# Side-chain substitutions in a minibinder for HssR

The target is the heme response regulator HssR from Acetivibrio thermocellus.

Target sequence: MARLRAISRRKGEVINDNLLSYGDINLNISNYDLSCKDAAVTLTQKEFEILNYFMQRPRNIVSKDDLITKLWGFDSDVEYNNIEVYISFIRKKLTFINSSVKITTIRRAGYKLEE

Starting binder: QRRRVTTFEFRDKDGKPAALLLMQRLPDGRVQKVVETVDDKKKTAIVPDMSEAEKLAIADALAKSLGLPPAKFEPPQ

Predicted complex (target, then binder):
């Protein structure tokens, strides 16, 4: 869903297959730059992996178990403790670049990327 | 044109993220500096423009004041 806009500009234009968009943010998958029209910030590898996962399924609830299984592998108890902190840092970076996109906590279920 | 945000991420000795330092240049040339910890304490300051070496020195001083190892920077591959 977040990538459909890039396909429509192929002829006569520079094709940007490295840019993922949702709402007012763009995520460059080659260099991990997260931007909106006012600012840009670079994500760490883990922050990138988490936000990229959300941006491929916007408005869907993503559980902590889903994130751990997809991004760290099965049964990583240490990563359970870290996910809330990674989410917190992603939230701070989104706010700092003045994005209206947010990660919302859904009690007992997980997180959701939305506007 | 688009403002660029410099970030430093601080991790505790177990490798868990502990704090985030963000710095950006404002249109008037000054720098907005924001420190956020994992307990949501946030401190914001506006300071004169600075070099990249000065930014690193601020990050190192912040690590010491928080009792944390020096900041990690993980650029994209």
């Amino acid at each position: 869903m977040a990538r459909l806009r890039a396909i429509s500009r192929r002829k006569g234009e520079v094709i940007n297959d490295n840019l993922l968009s949702y709402g007012d943010i763009n995520l460059n998958i080659s260099n991990y730059d997260l931007s909106c029209k006012d600012a840009a910030v670079t994500l760490t590898q883990k922050e990138f992996e988490i936000l990229n996962y959300f941006m491929q399924r916007p408005r869907n609830i993503v559980s902590k178990d889903d994130l751990i299984t997809k991004l760290w592998g099965f049964d990583s108890d240490v990563e359970y403790n870290n996910i809330e902190v990674y989410i917190s840092f992603i939230r701070k970076k989104l706010t700092f670049i003045n994005s209206s996109v947010k990660i919302t906590t859904i009690r007992r279920a997980g997180y959701k990327l939305e506007e | 044109q688009r403002r660029r945000v410099t970030t430093f991420e601080f991790r505790d000795k177990d490798g868990k993220p502990a704090a985030l330092l963000l710095m950006q240049r404002l249109p008037d040339g000054r720098v907005q500096k924001v420190v956020e910890t994992v307990d949501d304490k946030k401190k914001t300051a506006i300071v004169p423009d600075m070099s990249e070496a000065e930014k690193l020195a601020i990050a190192d001083a912040l690590a010491k004041s928080l009792g944390l190892p020096p900041a990690k920077f993980e650029p994209p591959q």

All structures and binding effects here, however plausible, are computed predictions rather than measurements.

## Trial 1: R2P and T7S

The short version for R2P with T7S: likely better binding than the starting design. Binder loop residue R2 hydrogen-bonds to target S35 and lies against D38 through A40, whereas proline keeps only A39. In the first strand, T7 rests on target K93, while serine hydrogen-bonds to the target's T42 backbone. A stiffer loop or the new bond could explain the gain. This variant becomes the reference, the design to beat.

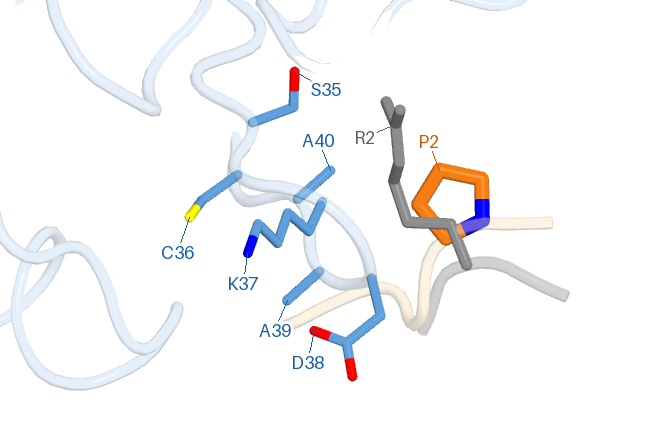
R2P beside target S35 through A40, with the old side chain gray, the new one orange and target residues blue. Here and below, any dashes link polar atoms that lie close in one sampled model; the text goes by what most predictions agree on, which may be fewer bonds.

## Trial 2: R4F, A18Y and E36L

Given R4F, A18Y and E36L, the binder will likely bind far worse, and the reference stays. No reliable pose emerges. The substitutions remove salt bridges from binder R4 to target D33 and from binder E36 to target K92, and enlarge an alanine that grazes target F89. Any of these could be responsible.

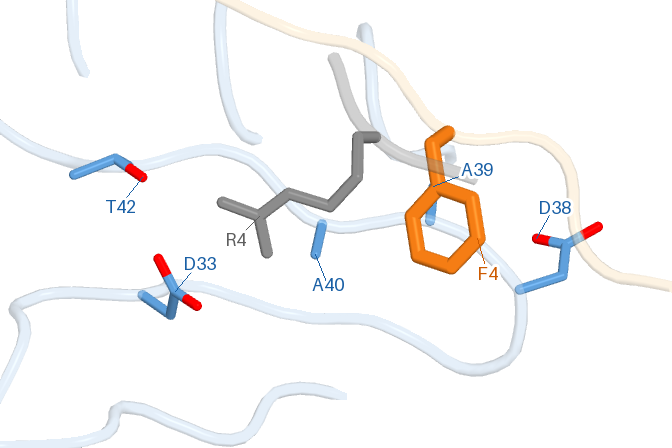
R4F, overlaid on the earlier pose, near target D33, A40 and T42.

## Trial 3: R4N, L20Y and V38I

With R4N, L20Y and V38I, the complex is predicted to form far less readily, so none is kept. The binder's placement becomes uncertain. Asparagine cannot reproduce R4's charge pairing with target D33. The larger side chains may also crowd the target helix, where binder L20 meets F89 and K92, and binder V38 meets V85.

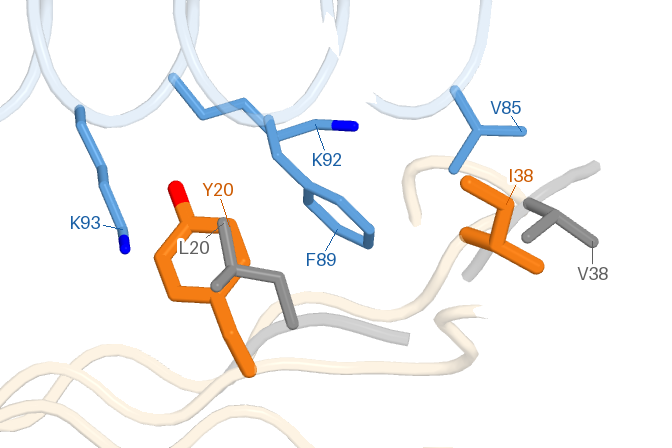
L20Y and V38I near target V85, F89, K92 and K93.

## Trial 4: M23F

Introduced into the reference, M23F produces a large predicted loss in binding and is dropped. M23, in the binder's second strand, only brushes target F96. Phenylalanine makes no lasting target contact, and binder Q32 loses its contact with F96. The ring may disturb the sheet that supports this patch.

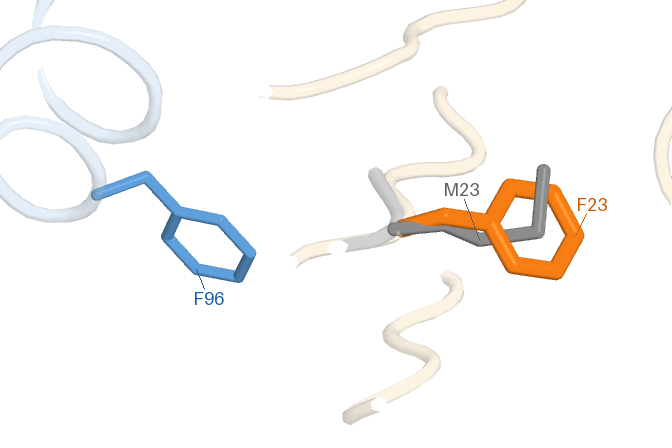
M23F near target F96.

## Trial 5: Q24R

Q24R leaves the binder's predicted hold tighter and joins the reference. In the second strand, glutamine simply rests against target F96. Arginine keeps that contact and adds hydrogen bonds to the target's F96 backbone and N98. Its length and multiple donors seem well suited to the end of the target helix.

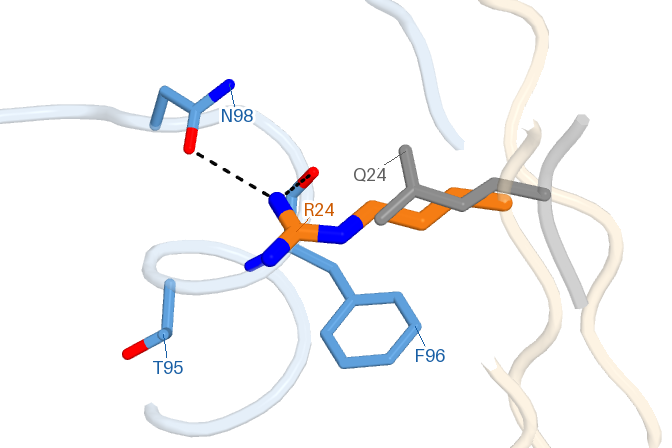
Q24R beside target T95, F96 and N98.

## Trial 6: S7N and A18L

What S7N with A18L produces is much weaker predicted binding, and both are discarded. The model finds no dependable pose. In the reference, binder S7 lightly touches target V41, T42 and K93, and binder A18 skims target F89. These strand positions may lack room for larger residues.

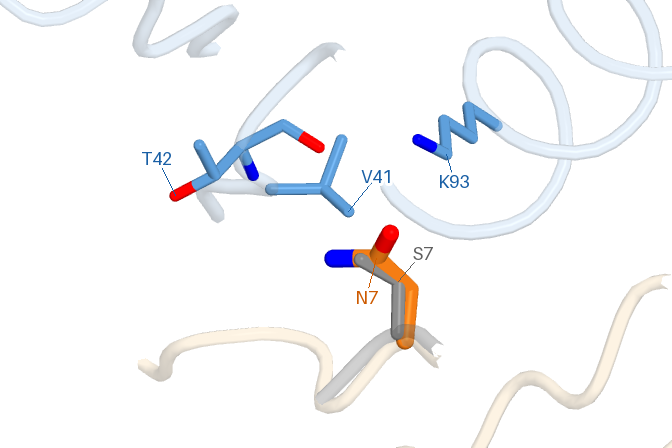
S7N, overlaid on the earlier pose, near target V41, T42 and K93.

## Trial 7: R4D and Q32F

The short version for R4D with Q32F: likely far worse binding, so the reference stands. Again the pose is unresolved. Binder R4 pairs with target D33 and hydrogen-bonds to target T42, whereas aspartate would set like charges together. All three variants lacking R4 fare badly, although each has other changes, here a ring replacing the glutamine against target F96.

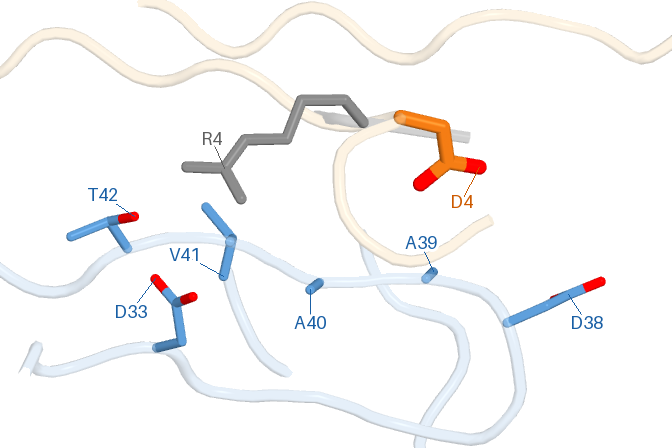
R4D near target D33 and D38 through T42.

## Trial 8: D14N, E36I and K42G

Given D14N, E36I and K42G, the binder will likely bind far worse, and the set is rejected. Binder position 14 has no stable target contact either way. In the third strand, E36I trades a hydrogen bond to target S88 for packing against target K92. K42G removes a positive charge near that lysine, yet the pose shifts and binder R24 loses its bond to target N98. Glycine may loosen the binder's fourth strand.

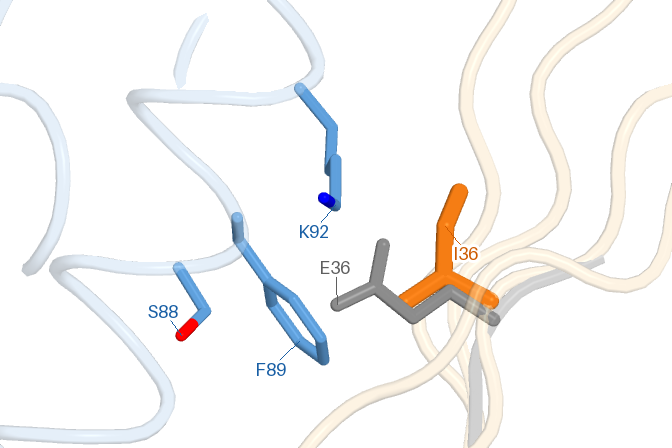
E36I beside target S88, F89 and K92.

## Trial 9: K16N, E36I and F73L

With K16N, E36I and F73L, the complex is predicted to form more readily, and all three enter the reference. Binder loop residue K16 hardly meets target N82, but asparagine lies against it and forms a hydrogen bond. I36 again packs against target K92, while binder D40 gains a bond to target S88. Position 73 makes no consistent target contact. E36I is evidently tolerable here, which casts suspicion on its partners in trial 8.

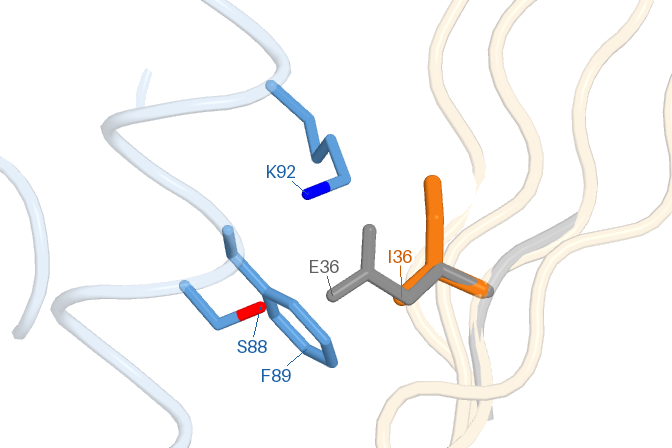
E36I among target S88, F89 and K92.

## Trial 10: R3P

Introduced into the reference, R3P produces a predicted loss in binding and is not retained. The backbone of binder R3 hydrogen-bonds to those of target D38 and A40. Proline has no amide hydrogen to donate and keeps only the A40 bond, which probably explains the loss.

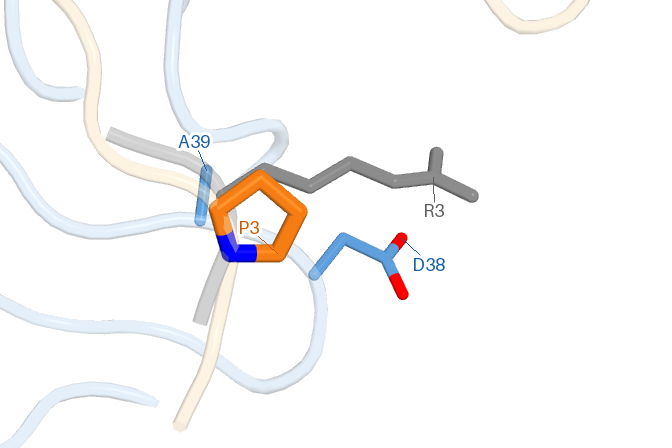
R3P beside target D38 and A39.

## Trial 11: E9T and V34A

E9T with V34A leaves the predicted hold tighter, and both are carried forward. E9, in the binder's first strand, touches target T44 and F89 but sits near the negative E47. Threonine keeps the T44 contact and plausibly relieves the repulsion. Binder A34 still reaches target F96, as valine does, and binder I36 gains contact with target F89. The two substitutions' contributions cannot be separated.

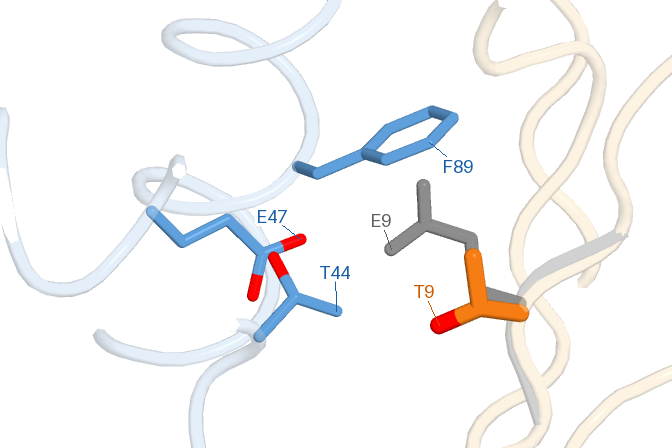
E9T near target T44, E47 and F89.

## Trial 12: L20H, I36E and V38A

What L20H, I36E and V38A produce is much weaker predicted binding, leaving the reference unchanged. No trustworthy pose is found. Binder L20 and I36 cover target F89 and its nearby lysines, and binder V38 covers target V85. Making two of these polar and shrinking the third probably strips away too much hydrophobic packing.

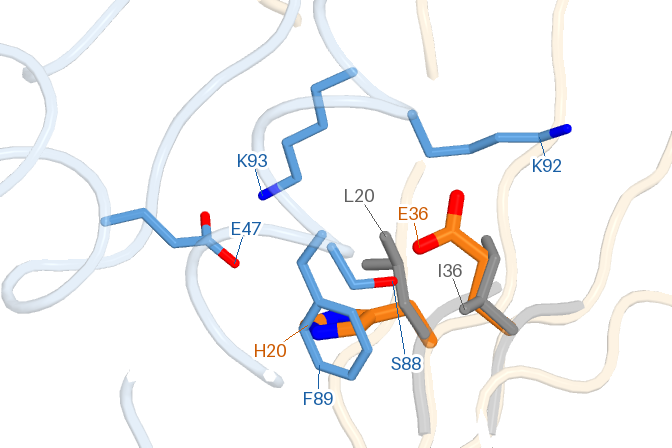
I36E and L20H, overlaid on the earlier pose, near target F89, K92 and K93.

## Trial 13: V5L

The short version for V5L: likely far worse binding, so valine stays. Binder V5 bonds to the target's A40 backbone and nestles against V41 and F96. Leucine keeps all this and adds target A39, but binder P2 loses target A40 and binder E74 loses target T42. The longer side chain may displace its surroundings, though the contacts hardly explain so large a loss.

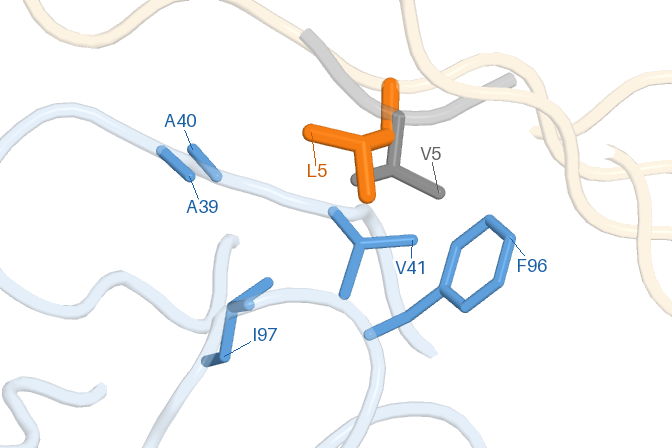
V5L beside target A39, V41 and F96.

## Trial 14: Q32P, K33R and K42G

Given Q32P, K33R and K42G, the binder will likely bind far worse, and none is adopted. Binder Q32's packing on target F96 disappears, as does binder K33's marginal touch, while position 42 stays off the interface. The pose moves, breaking the bond from binder R24 to target N98. Proline and glycine both tend to destabilize strands, so the binder's sheet may suffer.

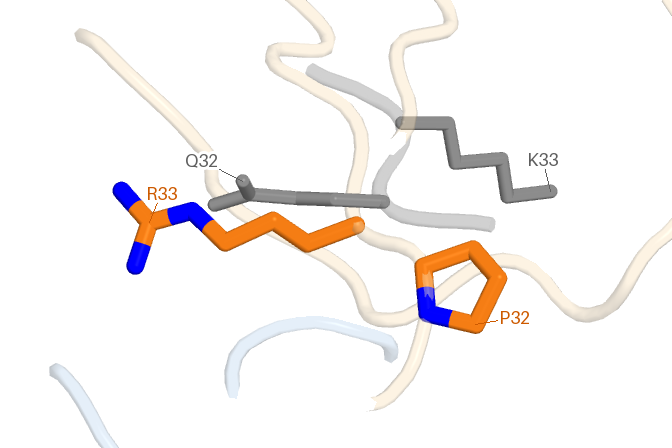
Q32P and K33R, with the old binder overlaid on the new pose.

## Trial 15: P48D and L56K

With P48D and L56K, the complex is predicted to form far less readily, and the reference is kept. Neither binder position, one in a loop and one in the helix, holds a target contact before or after. Yet binder T9, R24 and E74 each lose an interaction with the target. An indirect effect through the fold is possible.

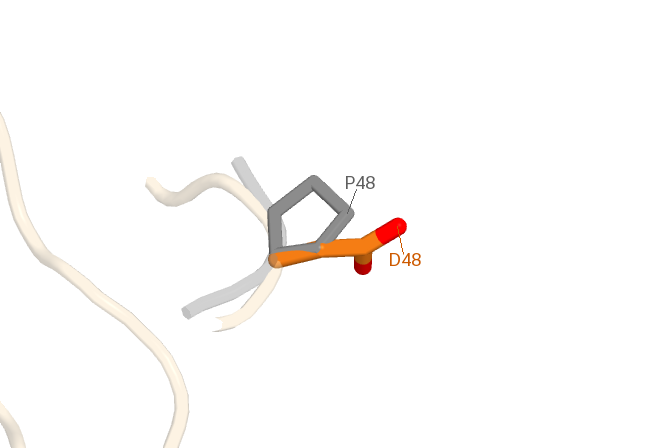
P48D, with no target residue close enough to draw.

## Trial 16: K42G and L56K

Introduced into the reference, K42G with L56K produces a large predicted loss in binding, and both are dropped. Binder G42 comes just within reach of target V85, and K56 makes no persistent target contact. Some packing is gained on target V85 and F89, but binder R24 loses its bond to the target's F96 backbone. Both substitutions appear only in poor variants, suggesting structural costs, though neither is tested alone.

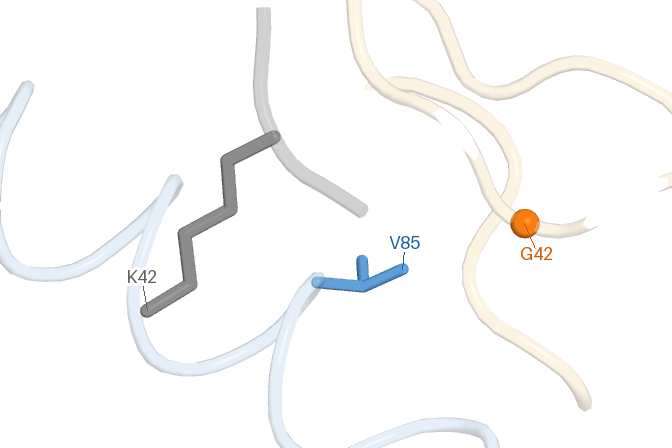
K42G near target V85, with the old binder overlaid on the new pose.

## The resulting design

The best design comes from trial 11 and carries R2P, T7S, E9T, K16N, Q24R, V34A, E36I and F73L. It is predicted to bind far better than the start, with a confidently modelled interface.

Final binder: QPRRVTSFTFRDKDGNPAALLLMRRLPDGRVQKAVITVDDKKKTAIVPDMSEAEKLAIADALAKSLGLPPAKLEPPQ

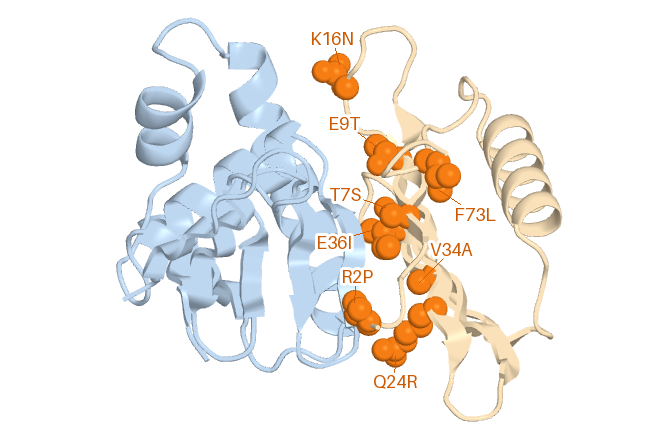
The whole final complex, with the target pale blue, the binder pale orange and side chains that differ from the start as orange spheres.

## What this target wants from a binder

Along the target strand around A40, the predictions favor backbone pairing through binder positions 3 and 5, with a free amide hydrogen at 3 and valine rather than leucine at 5. Arginine at 4 complements target D33, and a neutral residue at 9 appears to suit the neighborhood of target E47.

On the target helix, they favor aliphatic side chains at binder positions 20, 22, 34, 36 and 38, covering V85, F89, F96 and the lysines K92 and K93. Hydrogen bonds flank this patch, from binder N16 to target N82 and from binder R24 to the target's F96 backbone and N98.

The predictions argue against proline at binder position 3 and phenylalanine at 23. Less firmly, because these changes come in groups, they disfavor replacing binder R4 or L20, enlarging A18, putting proline or glycine into the strands, and placing a charge at 56.